# Substitutions in a minibinder against a clostridial ferredoxin

Target, ferredoxin from Clostridia: MKVRIDGKKIEANLGETILEAAKRAGVEIPTLCYNEAFGGQGVCRMCMVEVKEGDRKRLVASCTYPITGEIEVQTNTPELREIRRNIVTLLYRRAPNSDFMKKLYQEYEGTAVEPVDPEESCIMCRLCVKACEKVGAYAISTIMRGTEKRVATPFDEASPACIGCSACADICPTRSIAVRKENGRLEIWHKSFEMYRCEVCGNCFSTLPVKEHVREQLDFVVSGENLCPNCRRKKLAGDVAEVSKNK

Starting minibinder: QNPKEVYEKTKKYDFFFLIGKSEQSYNKIYIAFEKFYKAMVKEESSLSKEAQEKFEELEEQIIELGEYEDYEDADDVIEKIFKIREEIYELL

In silico complex, binder last:
């Protein structure tokens, strides 16, 4: 199926989103709530594009809009730039307290705005919630409404569902999720986890629930080796090199 | 287990790596790479010529992983391995 994005002719797969087609063709569309692992959420609206289909023009969220016919797409019109500037201004009004948002606000030349809470850093992109769902833990969700919306565990208490994987903190663009590693323990979301140590270098690298989670998902008999990523990577590379040399 | 089954059971860790780059997520993908590699070695003699060429590319990229001092510096190689494993899977 043929589409045109910013003048480039692109062969698109039926049902592929505009954002996916653009990325494959090297056309950059800004996003705040998108990740390749789970796709677009359509909540931030930074990915808005102009679609022309016949004589009709309209604005759509490229991260969720499926390509079902021949279309022409413009990703960076003056109207789209103004929309993105307004979105960034509103996000900064909500969440001024992060280097990420301060830089984004400056980049998009945000207009004058009075922050709602000068200490707030979360932009409610929900990437952390989606990461937790994709892991299969489902330990966090959005709660409350309007300006009181936030991400939390149930009752702001430690959740039995949390495994201490830190995926939520790692994906957070504003670094709004606290992780503490101290004395062989990892603390996140009101919960403390004992960590495994690497049997080669002694560094802490995983939690007990994460190790059990991996075993259950792989359906493999896993050796008793407890290697951190550096030691595992080097061992793997060395083992492959040895096998390859003997060919 | 054959390499097709191994890939199907472990491909989700490629996506887990994409959502959060933690020590745990790096370890999951290295385990996935190791299991896939071992399964491929067992069936190497029965692979098509095209699959054997891709398997050689896989070996080269896995060896390259060991050339980095820190695991965080090897992300480009990891992403190449994701693509090569998928290409091999489609040839199996």
């Amino acid at each position: 199926m043929k589409v045109r994005i910013d003048g480039k002719k692109i062969e698109a797969n039926l049902g592929e989103t505009i954002l996916e087609a653009a990325k494959r063709a090297g056309v950059e569309i800004p996003t705040l709530c998108y990740n390749e692992a789970f796709g677009g959420q359509g909540v931030c609206r930074m990915c808005m594009v102009e679609v022309k289909e016949g004589d009709r023009k309209r604005l759509v969220a490229s991260c969720t809009y499926p390509i079902t016919g021949e279309i022409e797409v413009q990703t960076n019109t003056p109207e789209l730039r103004e929309i993105r500037r307004n979105i960034v201004t509103l996000l900064y009004r909500r969440a001024p307290n992060s280097d990420f948002m301060k830089k984004l606000y400056q980049e998009y030349e945000g207009t004058a705005v009075e922050p709602v809470d000068p200490e707030e850093s979360c932009i409610m992109c929900r990437l952390c919630v989606k990461a937790c769902e994709k892991v299969g833990a489902y330990a966090i969700s959005t709660i409350m409404r309007g300006t009181e919306k936030r991400v939390a565990t149930p009752f702001d208490e430690a959740s039995p569902a949390c495994i201490g994987c830190s995926a939520c903190a790692d994906i957070c663009p504003t670094r709004s999720i606290a992780v503490r590693k101290e004395n062989g323990r990892l603390e996140i979301w009101h919960k403390s986890f004992e960590m495994y140590r690497c049997e080669v270098c002694g560094n802490c690298f995983s939690t007990l629930p994460v190790k059990e989670h991996v075993r259950e998902q792989l359906d493999f008999v896993v050796s008793g080796e407890n290697l951190c990523p550096n030691c595992r990577r080097k061992k793997l590379a060395g083992d492959v090199a040895e096998v390859s040399k003997n060919k | 287990q054959n390499p097709k089954e191994v890939y199907e059971k472990t491909k989700k860790y490629d996506f887990f790596f994409l959502i959060g780059k933690s020590e745990q997520s790096y370890n999951k993908i290295y385990i996935a790479f190791e299991k896939f590699y071992k399964a491929m070695v067992k069936e190497e003699s029965s692979l098509s010529k095209e699959a054997q060429e891709k398997f050689e590319e896989l070996e080269e990229q896995i060896i390259e992983l060991g050339e980095y001092e820190d695991y965080e510096d090897a992300d480009d190689v990891i992403e190449k391995i994701f693509k090569i494993r998928e290409e091999i899977y489609e040839l199996l």

All structures and binding effects described here were computed, and none was measured.

## p.Glu44Gln

Predicted binding was essentially unchanged by p.Glu44Gln. In the binder's second helix, Glu44 had formed a salt bridge with target Lys247, and the similarly sized but neutral glutamine made a hydrogen bond to the same lysine. The negative charge therefore seemed dispensable, at least with a polar group in its place. The starting design remained the incumbent, the best design so far and the basis for the next variant.

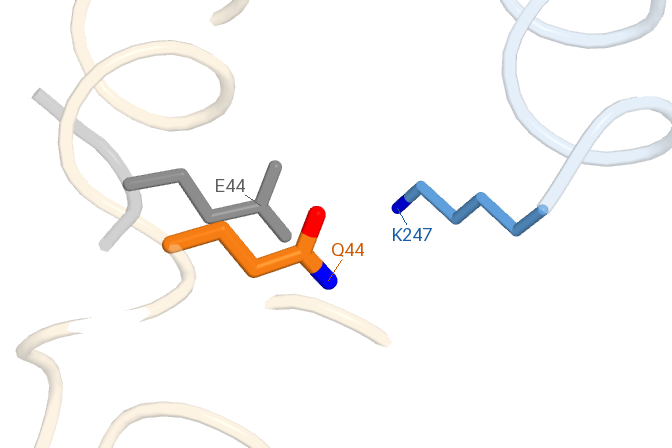
Binder p.Glu44Gln beside target Lys247, with the old side chain in gray, the new one in orange and the target in blue. The close-ups each come from a single predicted structure, whose polar contacts are dashed; some don't hold up in repeat predictions, and the text doesn't count them.

## p.Ile19Ser/p.Lys35Val

The calculation neither favored nor disfavored p.Ile19Ser/p.Lys35Val. Ile19, in the binder's first helix, had rested against target Ala131 and Lys134, whereas the small serine only grazed Asn35, Ala37 and Ile171. In the second helix, valine preserved the contact that Lys35 had made with target Phe220.

Elsewhere, binder Lys9 gained a salt bridge to target Asp219. Gains of this kind may have offset the lost packing, but the two substitutions were not tested separately. Neither was kept.

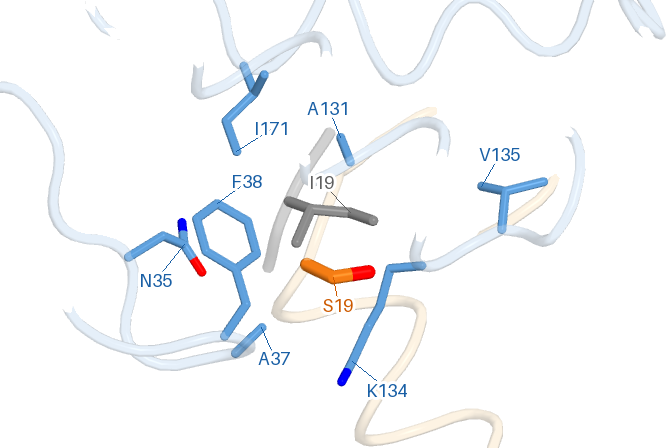
Binder p.Ile19Ser among target Asn35, Ala37, Ala131, Lys134 and Ile171.

## p.Phe55Tyr/p.Leu65Ile

With p.Phe55Tyr/p.Leu65Ile, both in the third helix, computed binding stayed about level. Binder Phe55 had scarcely reached target Lys247, while tyrosine, with its extra hydroxyl, both lay against the lysine and hydrogen-bonded to it.

At binder position 65, isoleucine reproduced leucine's packing and backbone hydrogen bond with target Arg233, as might be expected from an exchange of hydrophobic isomers. The added contact at Lys247 brought no clear overall benefit, and the incumbent stayed.

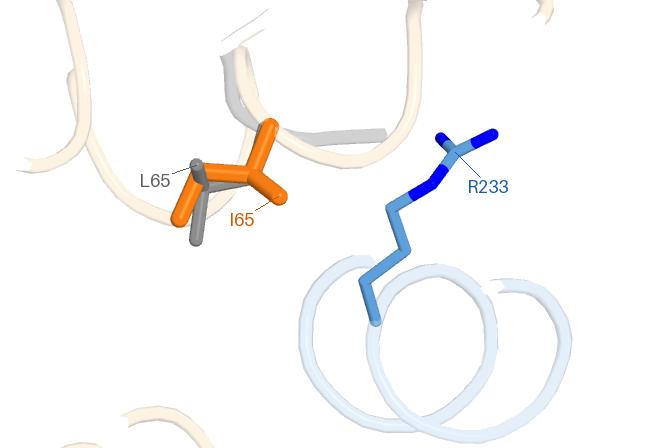
Binder p.Leu65Ile next to target Arg233.

## p.Gln24Asn

Shortening a second-helix side chain through p.Gln24Asn had no appreciable predicted effect. Binder Gln24 had hydrogen-bonded to the backbone of target Gly164 and touched Cys165 and Val210. Asparagine carries the same amide on a chain one carbon shorter, and it retained only the Val210 contact. Reaching the target's Gly164 loop apparently contributed little in this setting. The substitution was not carried forward.

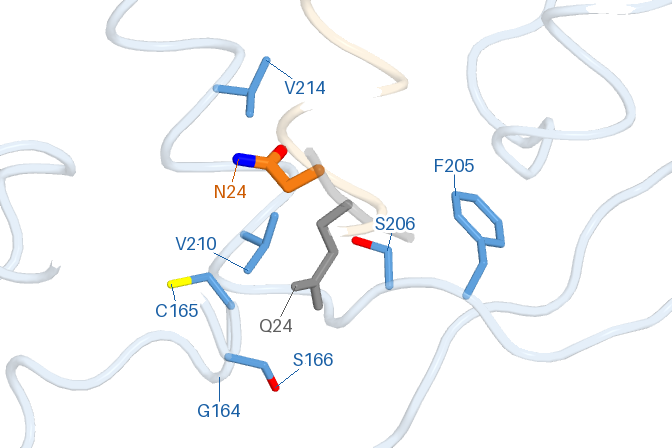
Binder p.Gln24Asn with target Gly164, Cys165, Val210 and their neighbors.

## p.Tyr13Glu/p.Ile63Phe

The modelled interface deteriorated with p.Tyr13Glu/p.Ile63Phe, and the pair was discarded. In the first helix, binder Glu13 still touched target Leu218, as tyrosine had, but it placed a charge beside a hydrophobic side chain. In the third helix, Ile63 had contacted both target Val240 and Ala241, while phenylalanine kept only Ala241. Binder Asn27 also lost its hydrogen bond to the backbone of target Leu227.

A poorly suited carboxylate or an ill-fitting ring could have been responsible, and this variant could not distinguish between them.

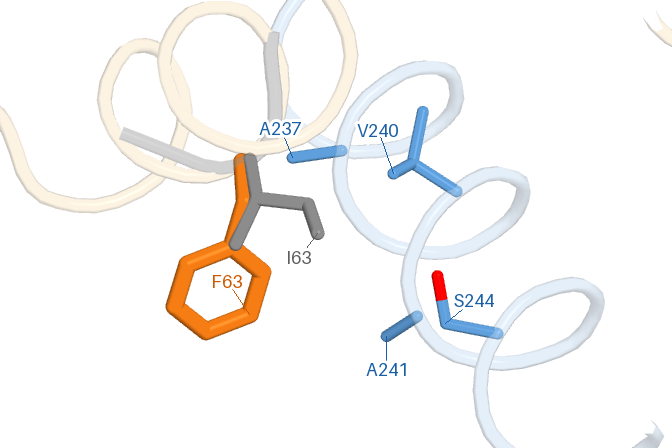
Binder p.Ile63Phe facing target Ala237, Val240, Ala241 and Ser244.

## p.Leu18Tyr

Computed binding went up with p.Leu18Tyr. This first-helix position lay against a target loop, where leucine had made a backbone hydrogen bond to Asn35 and leaned on Glu36. Tyrosine did the same. Elsewhere, binder Gln1 and Lys9 lost contact with target Phe220, and binder Glu69 lost a backbone hydrogen bond to target Arg233.

The contacts thus did not explain the gain. One possibility is that a broad ring with a polar tip covered this fairly polar loop better than leucine did. The variant became the incumbent, and the following variants were built on it.

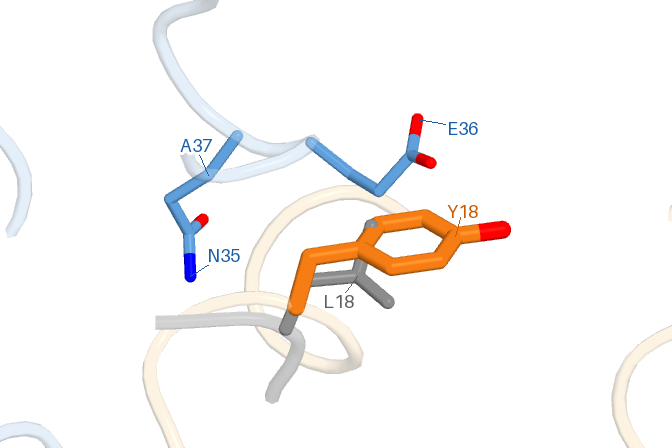
Binder p.Leu18Tyr against target Asn35, Glu36 and Ala37.

## p.Ile63Asp

The p.Ile63Asp variant came out about even with the new incumbent in the calculation. Isoleucine's packing against target Val240 and Ala241 gave way to only glancing contact from the short, charged aspartate. Meanwhile, binder Glu34 picked up salt bridges with target Arg232 and Lys235.

Aspartate is an unlikely partner for a nonpolar helix face, so either position 63 was peripheral or the new salt bridges compensated. Ile63 was retained.

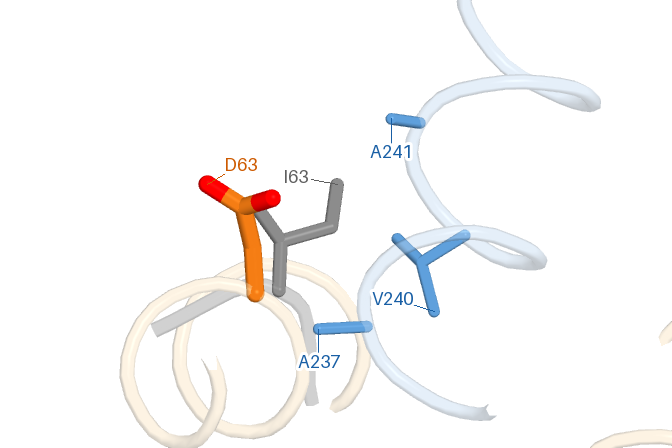
Binder p.Ile63Asp opposite target Ala237, Val240 and Ala241.

## p.Glu23Asn

Predicted binding held steady after p.Glu23Asn. At the start of the second helix, binder Glu23 had sat against target Phe205 and Pro229. Asparagine preserved both contacts and added a hydrogen bond to the Phe205 backbone. An interface hydrogen bond generally replaces one to water, which may be why this one yielded so little. The incumbent was unchanged.

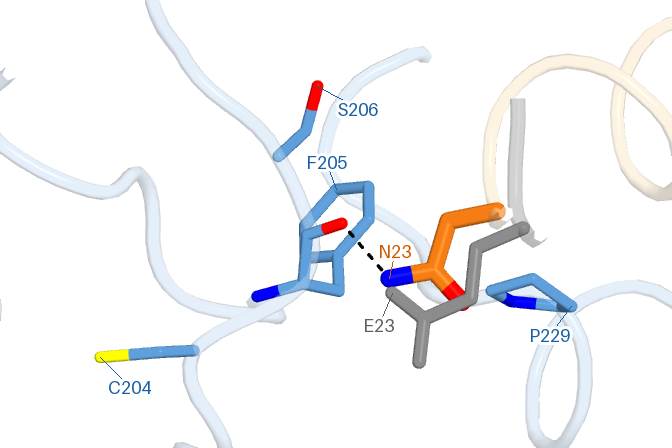
Binder p.Glu23Asn near target Cys204, Phe205, Ser206 and Pro229.

## p.Phe33Lys/p.Ile62Lys

The calculation strongly disfavored p.Phe33Lys/p.Ile62Lys. In the incumbent, Ile62 on the third helix had nestled against target Leu236 and Val240, while Phe33 on the second had only brushed Leu236. The variant could not be placed reliably on the target, so its contacts were unknown.

Burying a lysine's charge among hydrophobic groups is costly, and the pair may have disrupted this nonpolar patch, the packing between the binder's own helices, or both. Neither substitution could be blamed individually, and both were dropped.

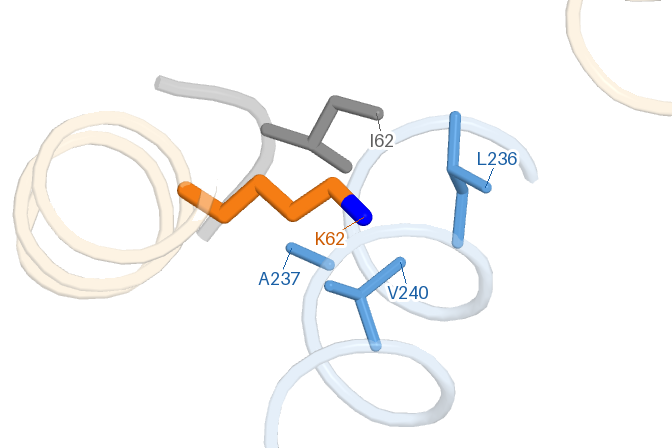
Binder p.Ile62Lys, laid onto the incumbent's pose, with target Leu236, Ala237 and Val240.

## p.Asn27Glu/p.Ile63Ala

The net predicted effect of p.Asn27Glu/p.Ile63Ala was neutral. Asn27, in the binder's second helix, had touched target Pro229 and hydrogen-bonded to Arg232 and the Leu227 backbone. Glutamate found different target partners, resting on Phe205 and forming a salt bridge with Lys211.

Binder Ala63 was left with only marginal contact to target Ala237 and Val240. Together with the aspartate variant, this suggested that the packing of Ile63 was not essential. The pair was not adopted.

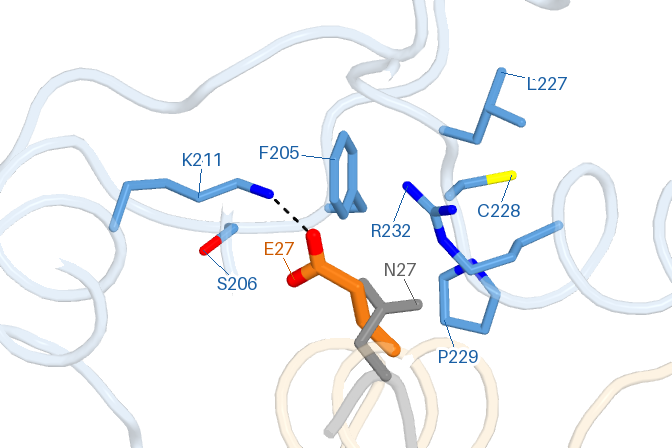
Binder p.Asn27Glu amid target Phe205, Lys211, Leu227, Pro229 and Arg232.

## p.Tyr18Arg

Computed binding went down with p.Tyr18Arg. Tyrosine's backbone hydrogen bond to target Asn35 and its packing against Glu36 both disappeared, leaving arginine only loosely in touch with the loop. Binder Phe16 also lost contact with target Val135.

Although a positive charge near Glu36 might look attractive, no salt bridge formed. The flexible arginine probably sat less well on this surface than the ring did, and Tyr18 stayed.

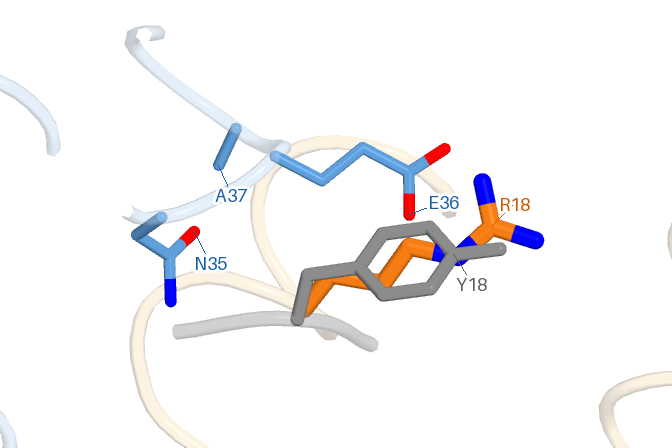
Binder p.Tyr18Arg beside target Asn35, Glu36 and Ala37.

## p.Gln24Asn/p.Lys35Gln

The modelled interface was no better or worse for p.Gln24Asn/p.Lys35Gln. In this incumbent, binder Gln24 touched target Cys165 and Val210, and asparagine maintained both contacts. Binder Gln35 remained against target Phe220 but lacked the hydrogen bond that lysine had made to the Val221 backbone. That bond and the lysine's charge both appeared expendable. Neither substitution was carried forward.

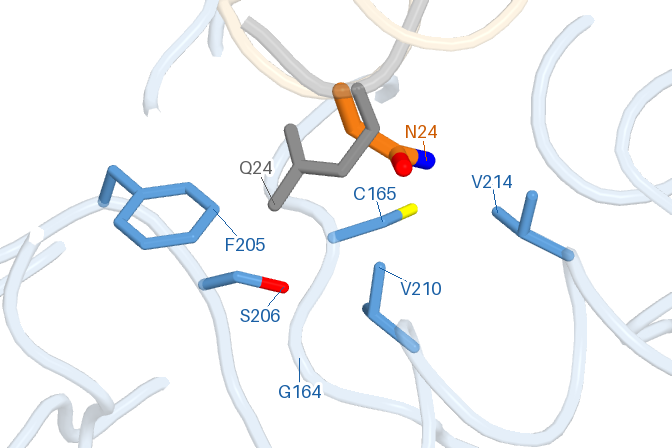
Binder p.Gln24Asn with target Cys165, Val210 and surrounding residues.

## p.Lys28Tyr

Introducing a ring into the second helix with p.Lys28Tyr left computed binding about where it was. Lysine had contacted target Val214, and tyrosine did likewise without finding another partner. The hydrocarbon part of the lysine may already have supplied what the valine could use. The incumbent kept Lys28.

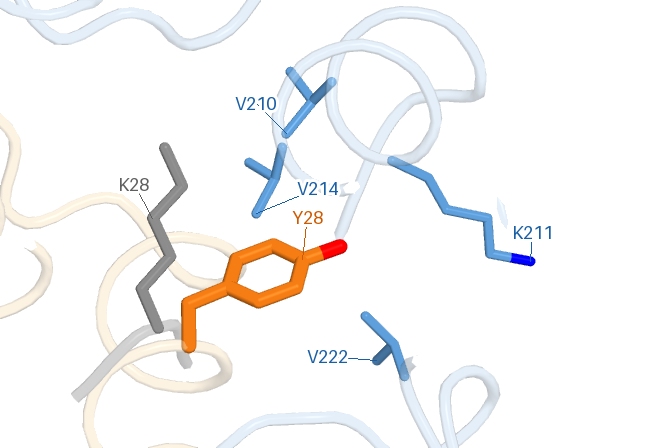
Binder p.Lys28Tyr near target Val210, Lys211, Val214 and Val222.

## p.Tyr18Gln/p.Glu34Phe

For p.Tyr18Gln/p.Glu34Phe, the predicted effect was negative. Binder Gln18 still lay against target Glu36 but lost the backbone hydrogen bond to Asn35. In the second helix, Glu34 had touched target Leu236 while sitting near the like-charged Asp239. Phenylalanine removed that repulsion and contacted both residues.

The lost Asn35 bond echoed the arginine variant and pointed toward position 18, although a cost from Phe34 could not be excluded. The pair was set aside.

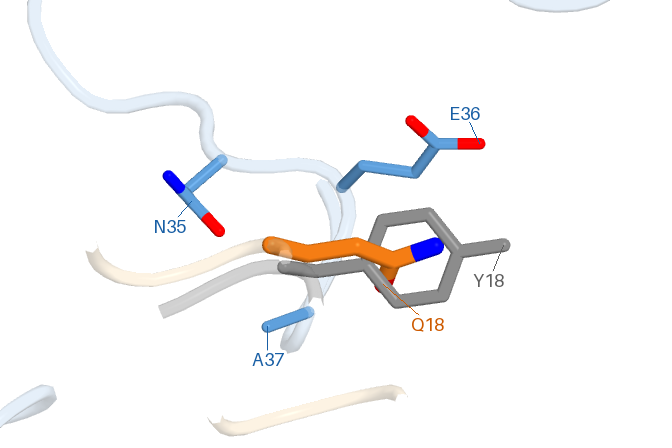
Binder p.Tyr18Gln alongside target Asn35, Glu36 and Ala37.

## p.Gly66Leu

The calculation was indifferent to p.Gly66Leu. Glycine in the binder's third helix had made only faint contact with target Arg233, Lys234 and Ala237, whereas leucine settled against Lys234, Ala237 and Gly238. Elsewhere, binder Gln24 lost contact with target Cys165. There was evidently room for a larger side chain, but filling it gave no predicted advantage, and Gly66 remained.

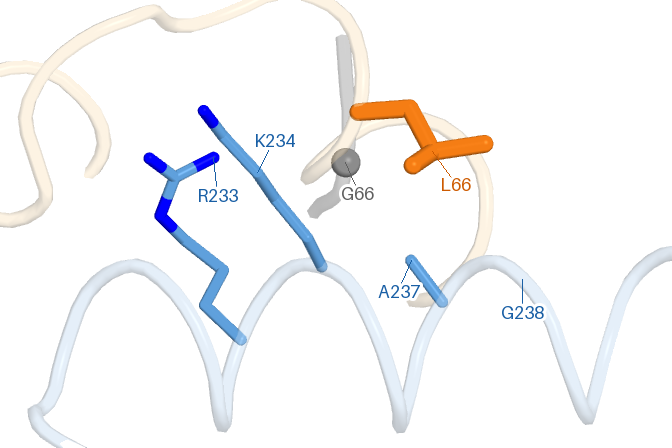
Binder p.Gly66Leu facing target Arg233, Lys234, Ala237 and Gly238.

## p.Lys35Phe/p.Asp70Ser

The modelled interface improved with p.Lys35Phe/p.Asp70Ser. Binder Lys35 had touched target Phe220 and hydrogen-bonded to the Val221 backbone. Phenylalanine gave up that bond and spread across Phe220, Val221 and Val222, a hydrophobic stretch of loop well suited to an aromatic ring. In a binder loop, Asp70 had made no consistent target contact, and serine only skimmed target Asn230 and Arg233. Among other shifts, binder Tyr13 gained contact with target Val214, and binder Glu34 formed a salt bridge with target Arg232.

Broader packing at position 35 was a plausible explanation, since valine and glutamine there had contacted only Phe220 in variants with no predicted gain. However, Phe35 was never tested alone, and removing the charge of Asp70 may also have mattered. Both substitutions were kept.

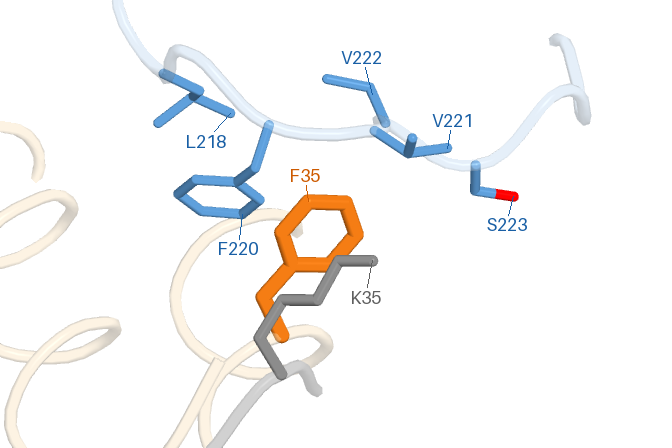
Binder p.Lys35Phe with target Leu218, Phe220, Val221, Val222 and Ser223.

## The resulting design

The best design overall carried p.Leu18Tyr/p.Lys35Phe/p.Asp70Ser. The calculation favored it over the starting design by a large margin, and its interface was predicted with confidence.

Final minibinder: QNPKEVYEKTKKYDFFFYIGKSEQSYNKIYIAFEFFYKAMVKEESSLSKEAQEKFEELEEQIIELGEYESYEDADDVIEKIFKIREEIYELL

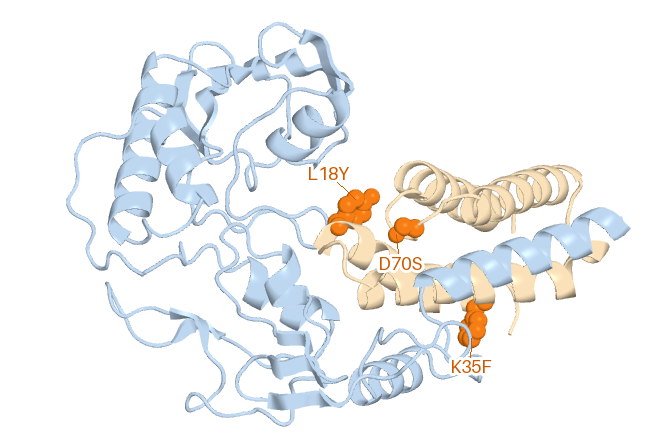
The whole final complex, with the target in pale blue, the binder in pale orange and the side chains that differ from the start as orange spheres.

## What this target wants from a binder

The predictions favored aromatic side chains against two target loops. At binder position 18, facing target Asn35 to Ala37, tyrosine was preferred over leucine and arginine, and it was the only gain traced to a single substitution. At position 35, phenylalanine covering target Phe220 to Val222 was favored in combination with Ser70.

Other nonpolar contacts supported the final model: binder Ile62 on target Leu236 and Val240, Tyr13 on target Val214 and Leu218, and Tyr30 and Tyr71 around target Pro229. Polar contacts accompanied them, with binder Asn27 and Glu34 engaging target Arg232 and the binder backbone at positions 65 and 68 holding target Arg233.

The predictions argued most strongly against placing lysines at hydrophobic binder positions 33 and 62 together. They also disfavored Arg18, Gln18 paired with Phe34, and Glu13 paired with Phe63. Positions 19, 23, 24, 27, 28, 44, 55, 65 and 66 tolerated the substitutions tried, and position 63 accepted smaller residues. An extra hydrogen bond or contact at these tolerant sites did not by itself raise computed binding, so the predictions favored preserving the hydrophobic patch and fitting rings to the two loops.